# A nanobody against a Rhizobium LuxR-type helix-turn-helix domain

The starting design is a nanobody that sits against helices of an HTH luxR-type domain-containing protein from an unclassified Rhizobium. All structures and binding outcomes here are computed, and none has been tested experimentally.

Target: MPRDDLCPISKRNLEVINWLSHGKSAAETAEIMGISRFTVHRHIRTAMDRLGTSKAVSVVARALREGWIQ

Starting nanobody: DVQLVESGGGLVHPGGSLRLSCAASGRTSSIENMGWFRQAPGKDREFVAAILLILDDPYYADSVQGRFTISRDNDKNSVYLQMNSLKPEDTAVYYCAASRDPVDGRTPSEYDYWGRGTQVTVSS

Numbering is sequential along each chain and follows no antibody scheme. In CDR2, Leu52, Ile54 and Leu55 cover a target patch formed by Leu20, Ala26, His41, Arg45 and Met48, while Asp57 forms a salt bridge with target Arg37. Glu32 in CDR1 pairs with target Arg45, and the backbone of Pro102 in CDR3 hydrogen-bonds to target Arg42. Every change is made in the nanobody, and each mutant is compared with its parent, the best design up to that point.

## The CDR2 and CDR3 loops

The first mutant is Ile54→Ser/Leu55→Asn/Asp101→Gln. Ile54 lies against target Arg45 and Met48, Leu55 meets Leu20, Ala26 and His41, and Asp101 has no steady partner. Judged against the parent, the set confers diminished predicted binding. No reliable pose emerges, plausibly because small polar side chains cannot replace the hydrophobic cover.

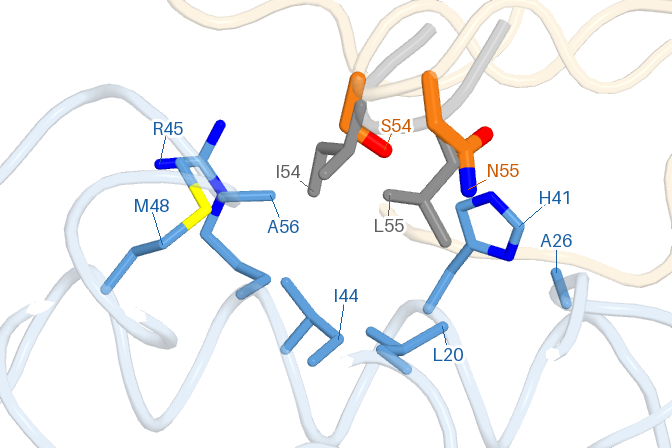
Leu55→Asn and Ile54→Ser overlaid on the parent's pose, with old side chains gray, new ones orange and target residues, including Leu20, His41 and Met48, blue. Only one of the repeated predictions is pictured each time, with dashes for its possible hydrogen bonds; a bond that most other predictions lack is treated as absent in the text.

Leu55→Ile/Asp104→Glu alters the same leucine and an aspartate that grazes target Phe38. The pair is expected to lower affinity. The complex cannot be modelled with confidence; isoleucine branches nearer the backbone and may fit poorly, although Glu104 could also be responsible.

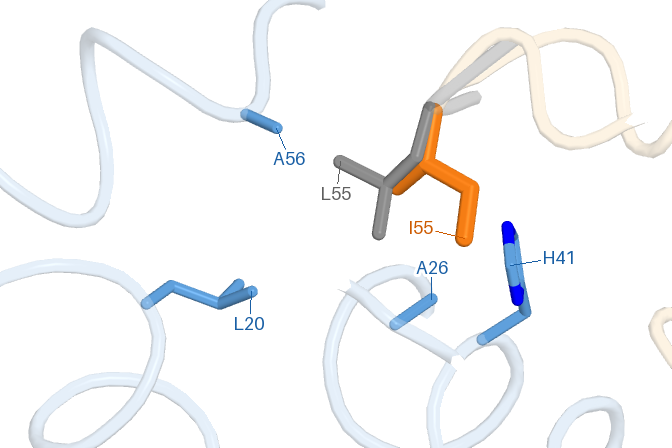
Leu55→Ile overlaid on the parent's pose, near target Leu20, Ala26 and His41.

Pro102→Glu/Asp104→Val replaces the proline bonded to target Arg42 and the aspartate beside Phe38. It probably impairs binding. The placement becomes uncertain, so there is no evidence that the glutamate finds a nearby arginine.

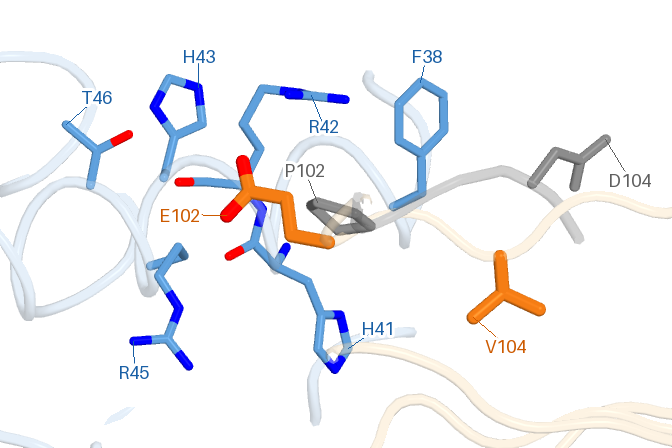
Pro102→Glu and Asp104→Val overlaid on the parent's pose, near target Phe38, Arg42 and Arg45.

Pro102→Ala tests that proline alone. With this change, predicted binding holds roughly steady. Alanine only brushes target Arg42, but the nanobody's Leu52 gains contact with Phe38, which may offset the lost hydrogen bond.

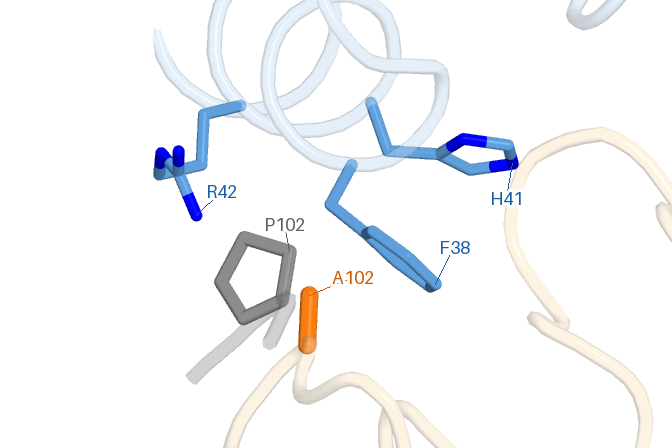
Pro102→Ala beside target Phe38, His41 and Arg42.

Leu52→Phe/Leu55→Phe/Pro58→Val changes the leucines resting on target His41 and a proline at the edge of Arg37. Relative to the parent, it confers weaker predicted binding. No dependable pose is found, and the aromatic rings may be too bulky for the space around His41.

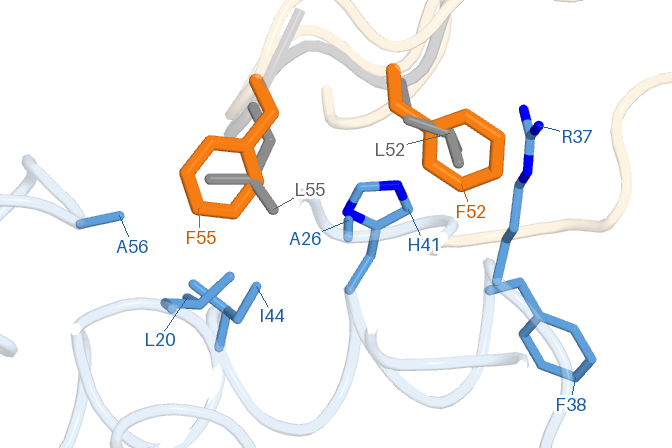
Leu55→Phe and Leu52→Phe among target Leu20, Ala26, Phe38 and His41.

## Around target His41 and Arg45

Glu32→Asp/Pro102→Thr shortens the acid paired with target Arg45 and replaces the proline at Arg42. It is expected to raise affinity, and becomes the parent. The salt bridge and backbone hydrogen bond both survive, Thr102 meets target His41, and Ile54 extends its contacts to His41 and Ile44. The shorter acid may let CDR2 settle closer, but the two changes cannot be separated.

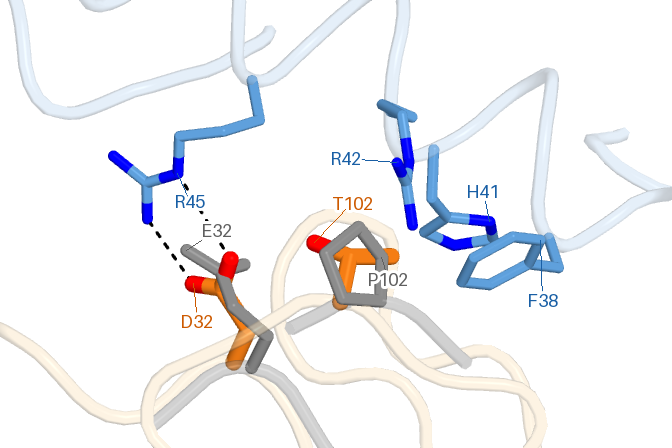
Pro102→Thr and Glu32→Asp with target His41, Arg42 and Arg45.

Leu52→Thr/Leu55→Asn makes polar the leucines that lie against target His41. It probably impairs binding severely. The model gives no trustworthy pose, which again suggests that this patch needs nonpolar cover.

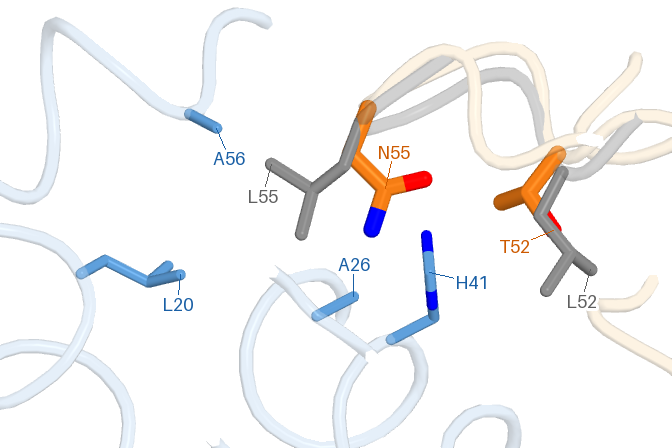
Leu55→Asn and Leu52→Thr overlaid on the parent's pose, near target Leu20, Ala26 and His41.

Next comes Pro58→Ala/Tyr59→Leu/Thr102→Pro. In the parent, the Pro58 backbone hydrogen-bonds to target Arg37, Tyr59 skims that arginine, and Thr102 engages His41 and Arg42. With these changes, predicted binding improves, and all three are kept. Ala58 retains the hydrogen bond, Leu59 stays marginal, and the restored proline lies against target His41, Arg42 and Arg45. Leu55 trades target Leu20 for Ile44, so the gain may reflect a general reseating of the loops.

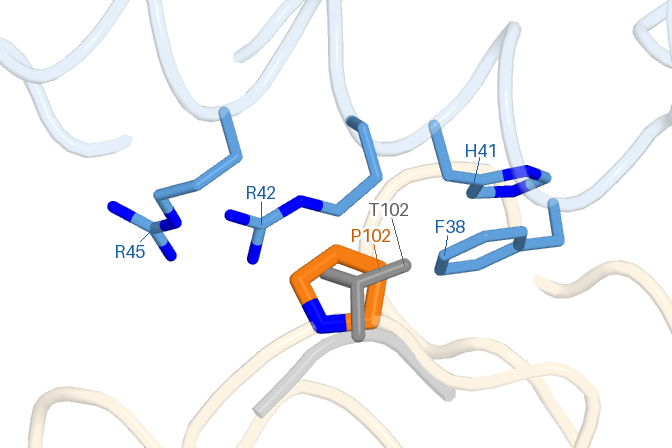
Thr102→Pro with target Phe38, His41, Arg42 and Arg45.

## Around target Phe38

Asn33→Leu replaces a CDR1 residue with no steady target contact. Against the parent, it confers improved predicted binding and is carried forward. Leu33 reaches target Phe38, as Leu59 now does, while Pro102 gives up its packing against His41, Arg42 and Arg45. This single change earns the credit, most likely by helping to bury the aromatic ring.

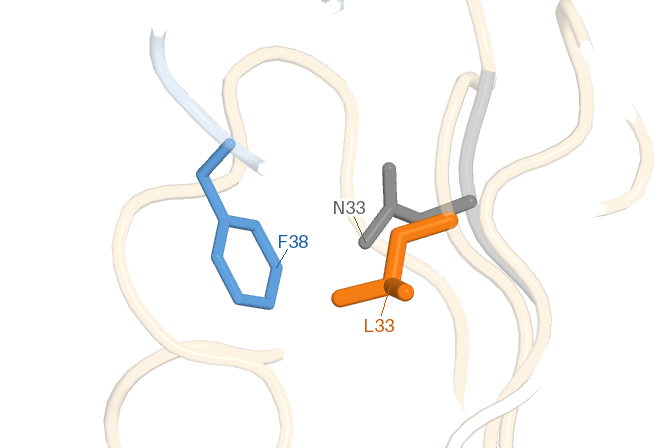
Asn33→Leu beside target Phe38.

Asp32→Glu/Leu33→Glu alters the partners of target Arg45 and Phe38. It is expected to lower affinity sharply. No credible pose remains. Because Glu32 formed a salt bridge in the starting design, the likelier cause is the charge placed beside Phe38.

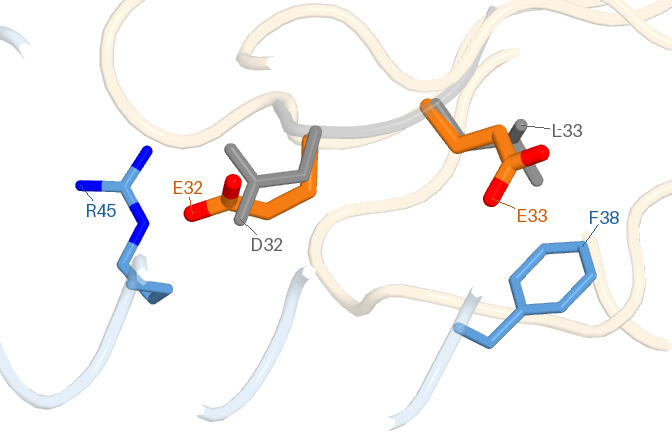
Asp32→Glu and Leu33→Glu overlaid on the parent's pose, near target Phe38 and Arg45.

Leu59→Tyr/Gly105→Thr changes a leucine resting on target Phe38 and a glycine that just reaches it. The pair probably impairs binding greatly. Tyr59 instead lies along target Arg37 and hydrogen-bonds to it, Thr105 meets Phe38, and the Ala58 backbone loses its bond to Arg37. The new contacts apparently fail to repay those displaced, and losing glycine may also strain CDR3.

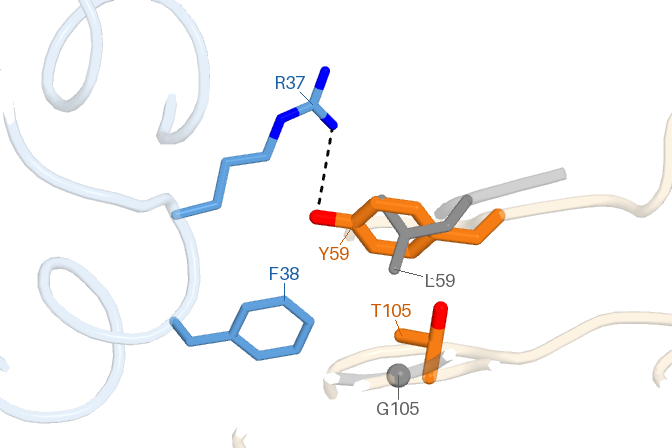
Leu59→Tyr and Gly105→Thr with target Arg37 and Phe38.

Leu33→Phe/Pro102→Ser replaces residues that both now touch target Phe38, the proline also bonding to Arg42. With this pair, predicted binding weakens markedly. The nanobody has no well-defined placement; the larger ring may crowd Phe38, or serine may leave it exposed.

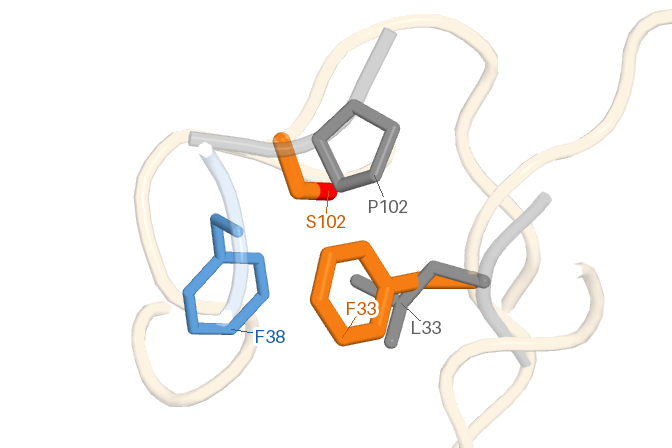
Pro102→Ser and Leu33→Phe overlaid on the parent's pose, near target Phe38.

## CDR3 and the CDR2 contact patch

Ser99→Ala/Val103→Met changes a serine with no steady contact and a valine on the fringe of target Phe38 and Arg42. Compared with the parent, it confers improved predicted binding, and both changes are retained. Ala99 and Met103 are as peripheral as their predecessors, so their contacts do not explain the gain.

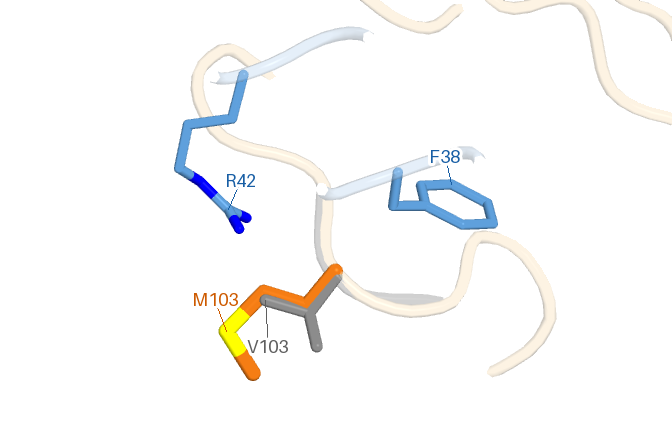
Val103→Met near target Phe38 and Arg42.

In Asp57→Glu/Pro102→Ala/Asp104→Tyr, the old Asp57 pairs with target Arg37 and touches His41, Pro102 engages Phe38 and Arg42, and Asp104 grazes Phe38. The set is expected to lower affinity substantially. The pose becomes unreliable. Ala102 was tolerated in an earlier parent, which casts suspicion on the longer acid or the bulky tyrosine, though proline may matter more now that it meets Phe38.

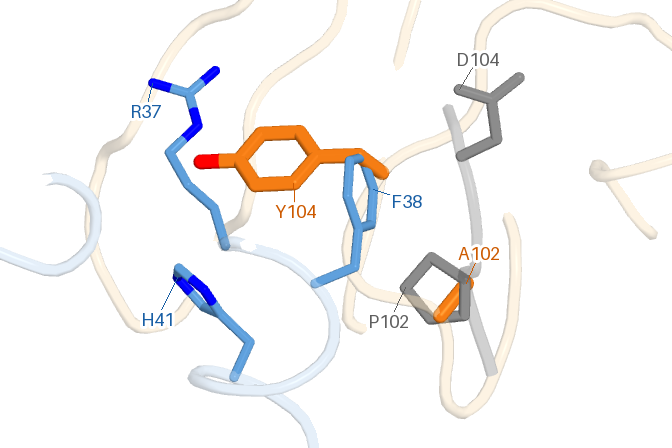
Asp104→Tyr and Pro102→Ala overlaid on the parent's pose, near target Arg37, Phe38 and His41.

Ile54→Leu reshapes a side chain spanning target His41, Ile44, Arg45 and Met48. It probably impairs binding. Leucine keeps only Arg45 and Met48. Leu55 also loses target Ile44, and Asp57 no longer packs against Arg37, which Leu59 now meets. Since the two isomers are similarly hydrophobic, shape is the likely cause.

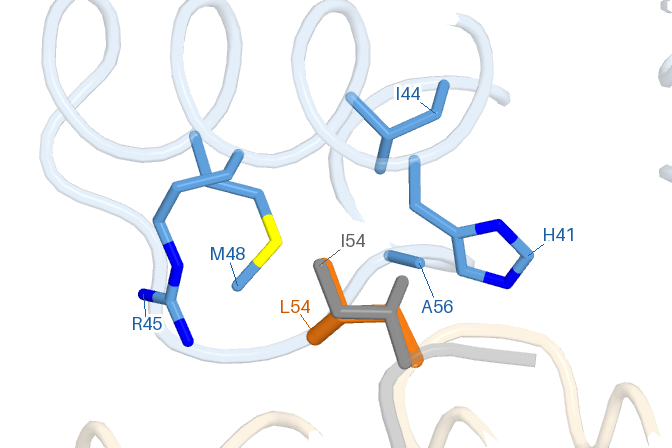
Ile54→Leu among target His41, Ile44, Arg45 and Met48.

Leu55→Ile/Leu59→Tyr/Met103→Arg changes the leucine on target Ala26, His41 and Ile44, the leucine on Phe38, and the peripheral methionine. With these changes, predicted binding weakens greatly. Ile55 exchanges target Ile44 for Arg37, Tyr59 only skims Arg37 and Phe38, and target His41 gains Asp32 but loses Asp57. Poorer packing may be compounded by Arg103 bringing positive charge to an arginine-rich surface.

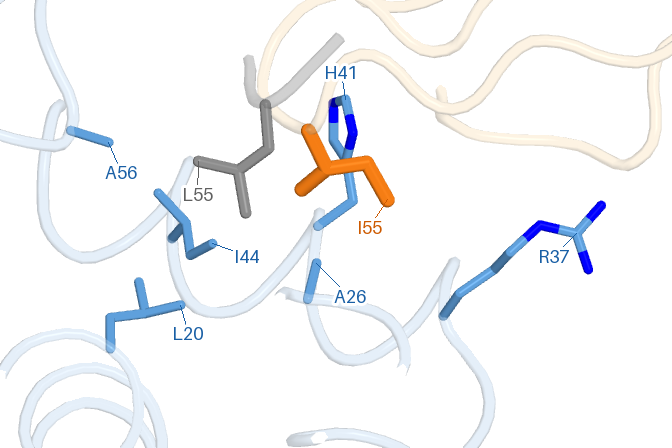
Leu55→Ile among target Ala26, Arg37, His41 and Ile44.

## The resulting interface

The best design is the Ser99→Ala/Val103→Met mutant, which differs from the start by Glu32→Asp/Asn33→Leu/Pro58→Ala/Tyr59→Leu/Ser99→Ala/Val103→Met. Its interface is modelled with confidence, and its predicted binding is far better than that of the start.

Its sequence: DVQLVESGGGLVHPGGSLRLSCAASGRTSSIDLMGWFRQAPGKDREFVAAILLILDDALYADSVQGRFTISRDNDKNSVYLQMNSLKPEDTAVYYCAAARDPMDGRTPSEYDYWGRGTQVTVSS

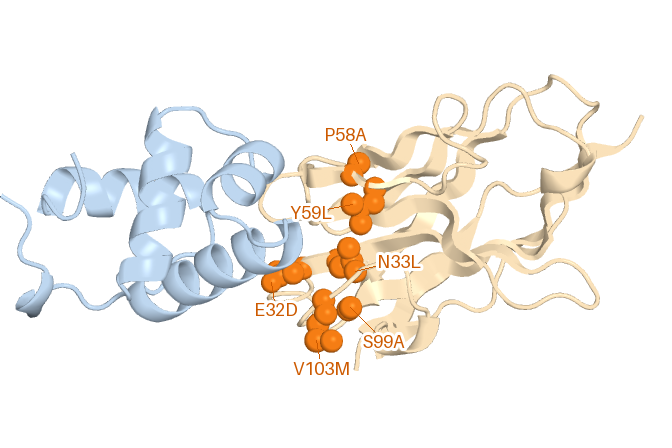
The whole final complex, with the target pale blue, the nanobody pale orange and side chains that differ from the start as orange spheres.

The predictions favor an aliphatic centre bordered by acids. The nanobody's Leu52, Ile54 and Leu55 surround target His41, with Ile54 reaching Ile44, Arg45 and Met48, and Leu55 reaching Ala26 and Ile44. Target Phe38 is covered by Leu52, Leu59 and Pro102. Leucine is also favored at nanobody position 33, although its contact with Phe38 is not prominent in the final model. Around this centre, Asp32, Asp57 and Asp101 form salt bridges with target Arg45, Arg37 and Arg42, respectively, and the Pro102 backbone also bonds to Arg42.

The predictions disfavor polar or aromatic replacements for the CDR2 core, charge or extra bulk at position 33, and a return to tyrosine at 59, although these were all tested alongside other changes. The clearest single caution comes from position 54, where even exchanging isoleucine for leucine is predicted to weaken binding.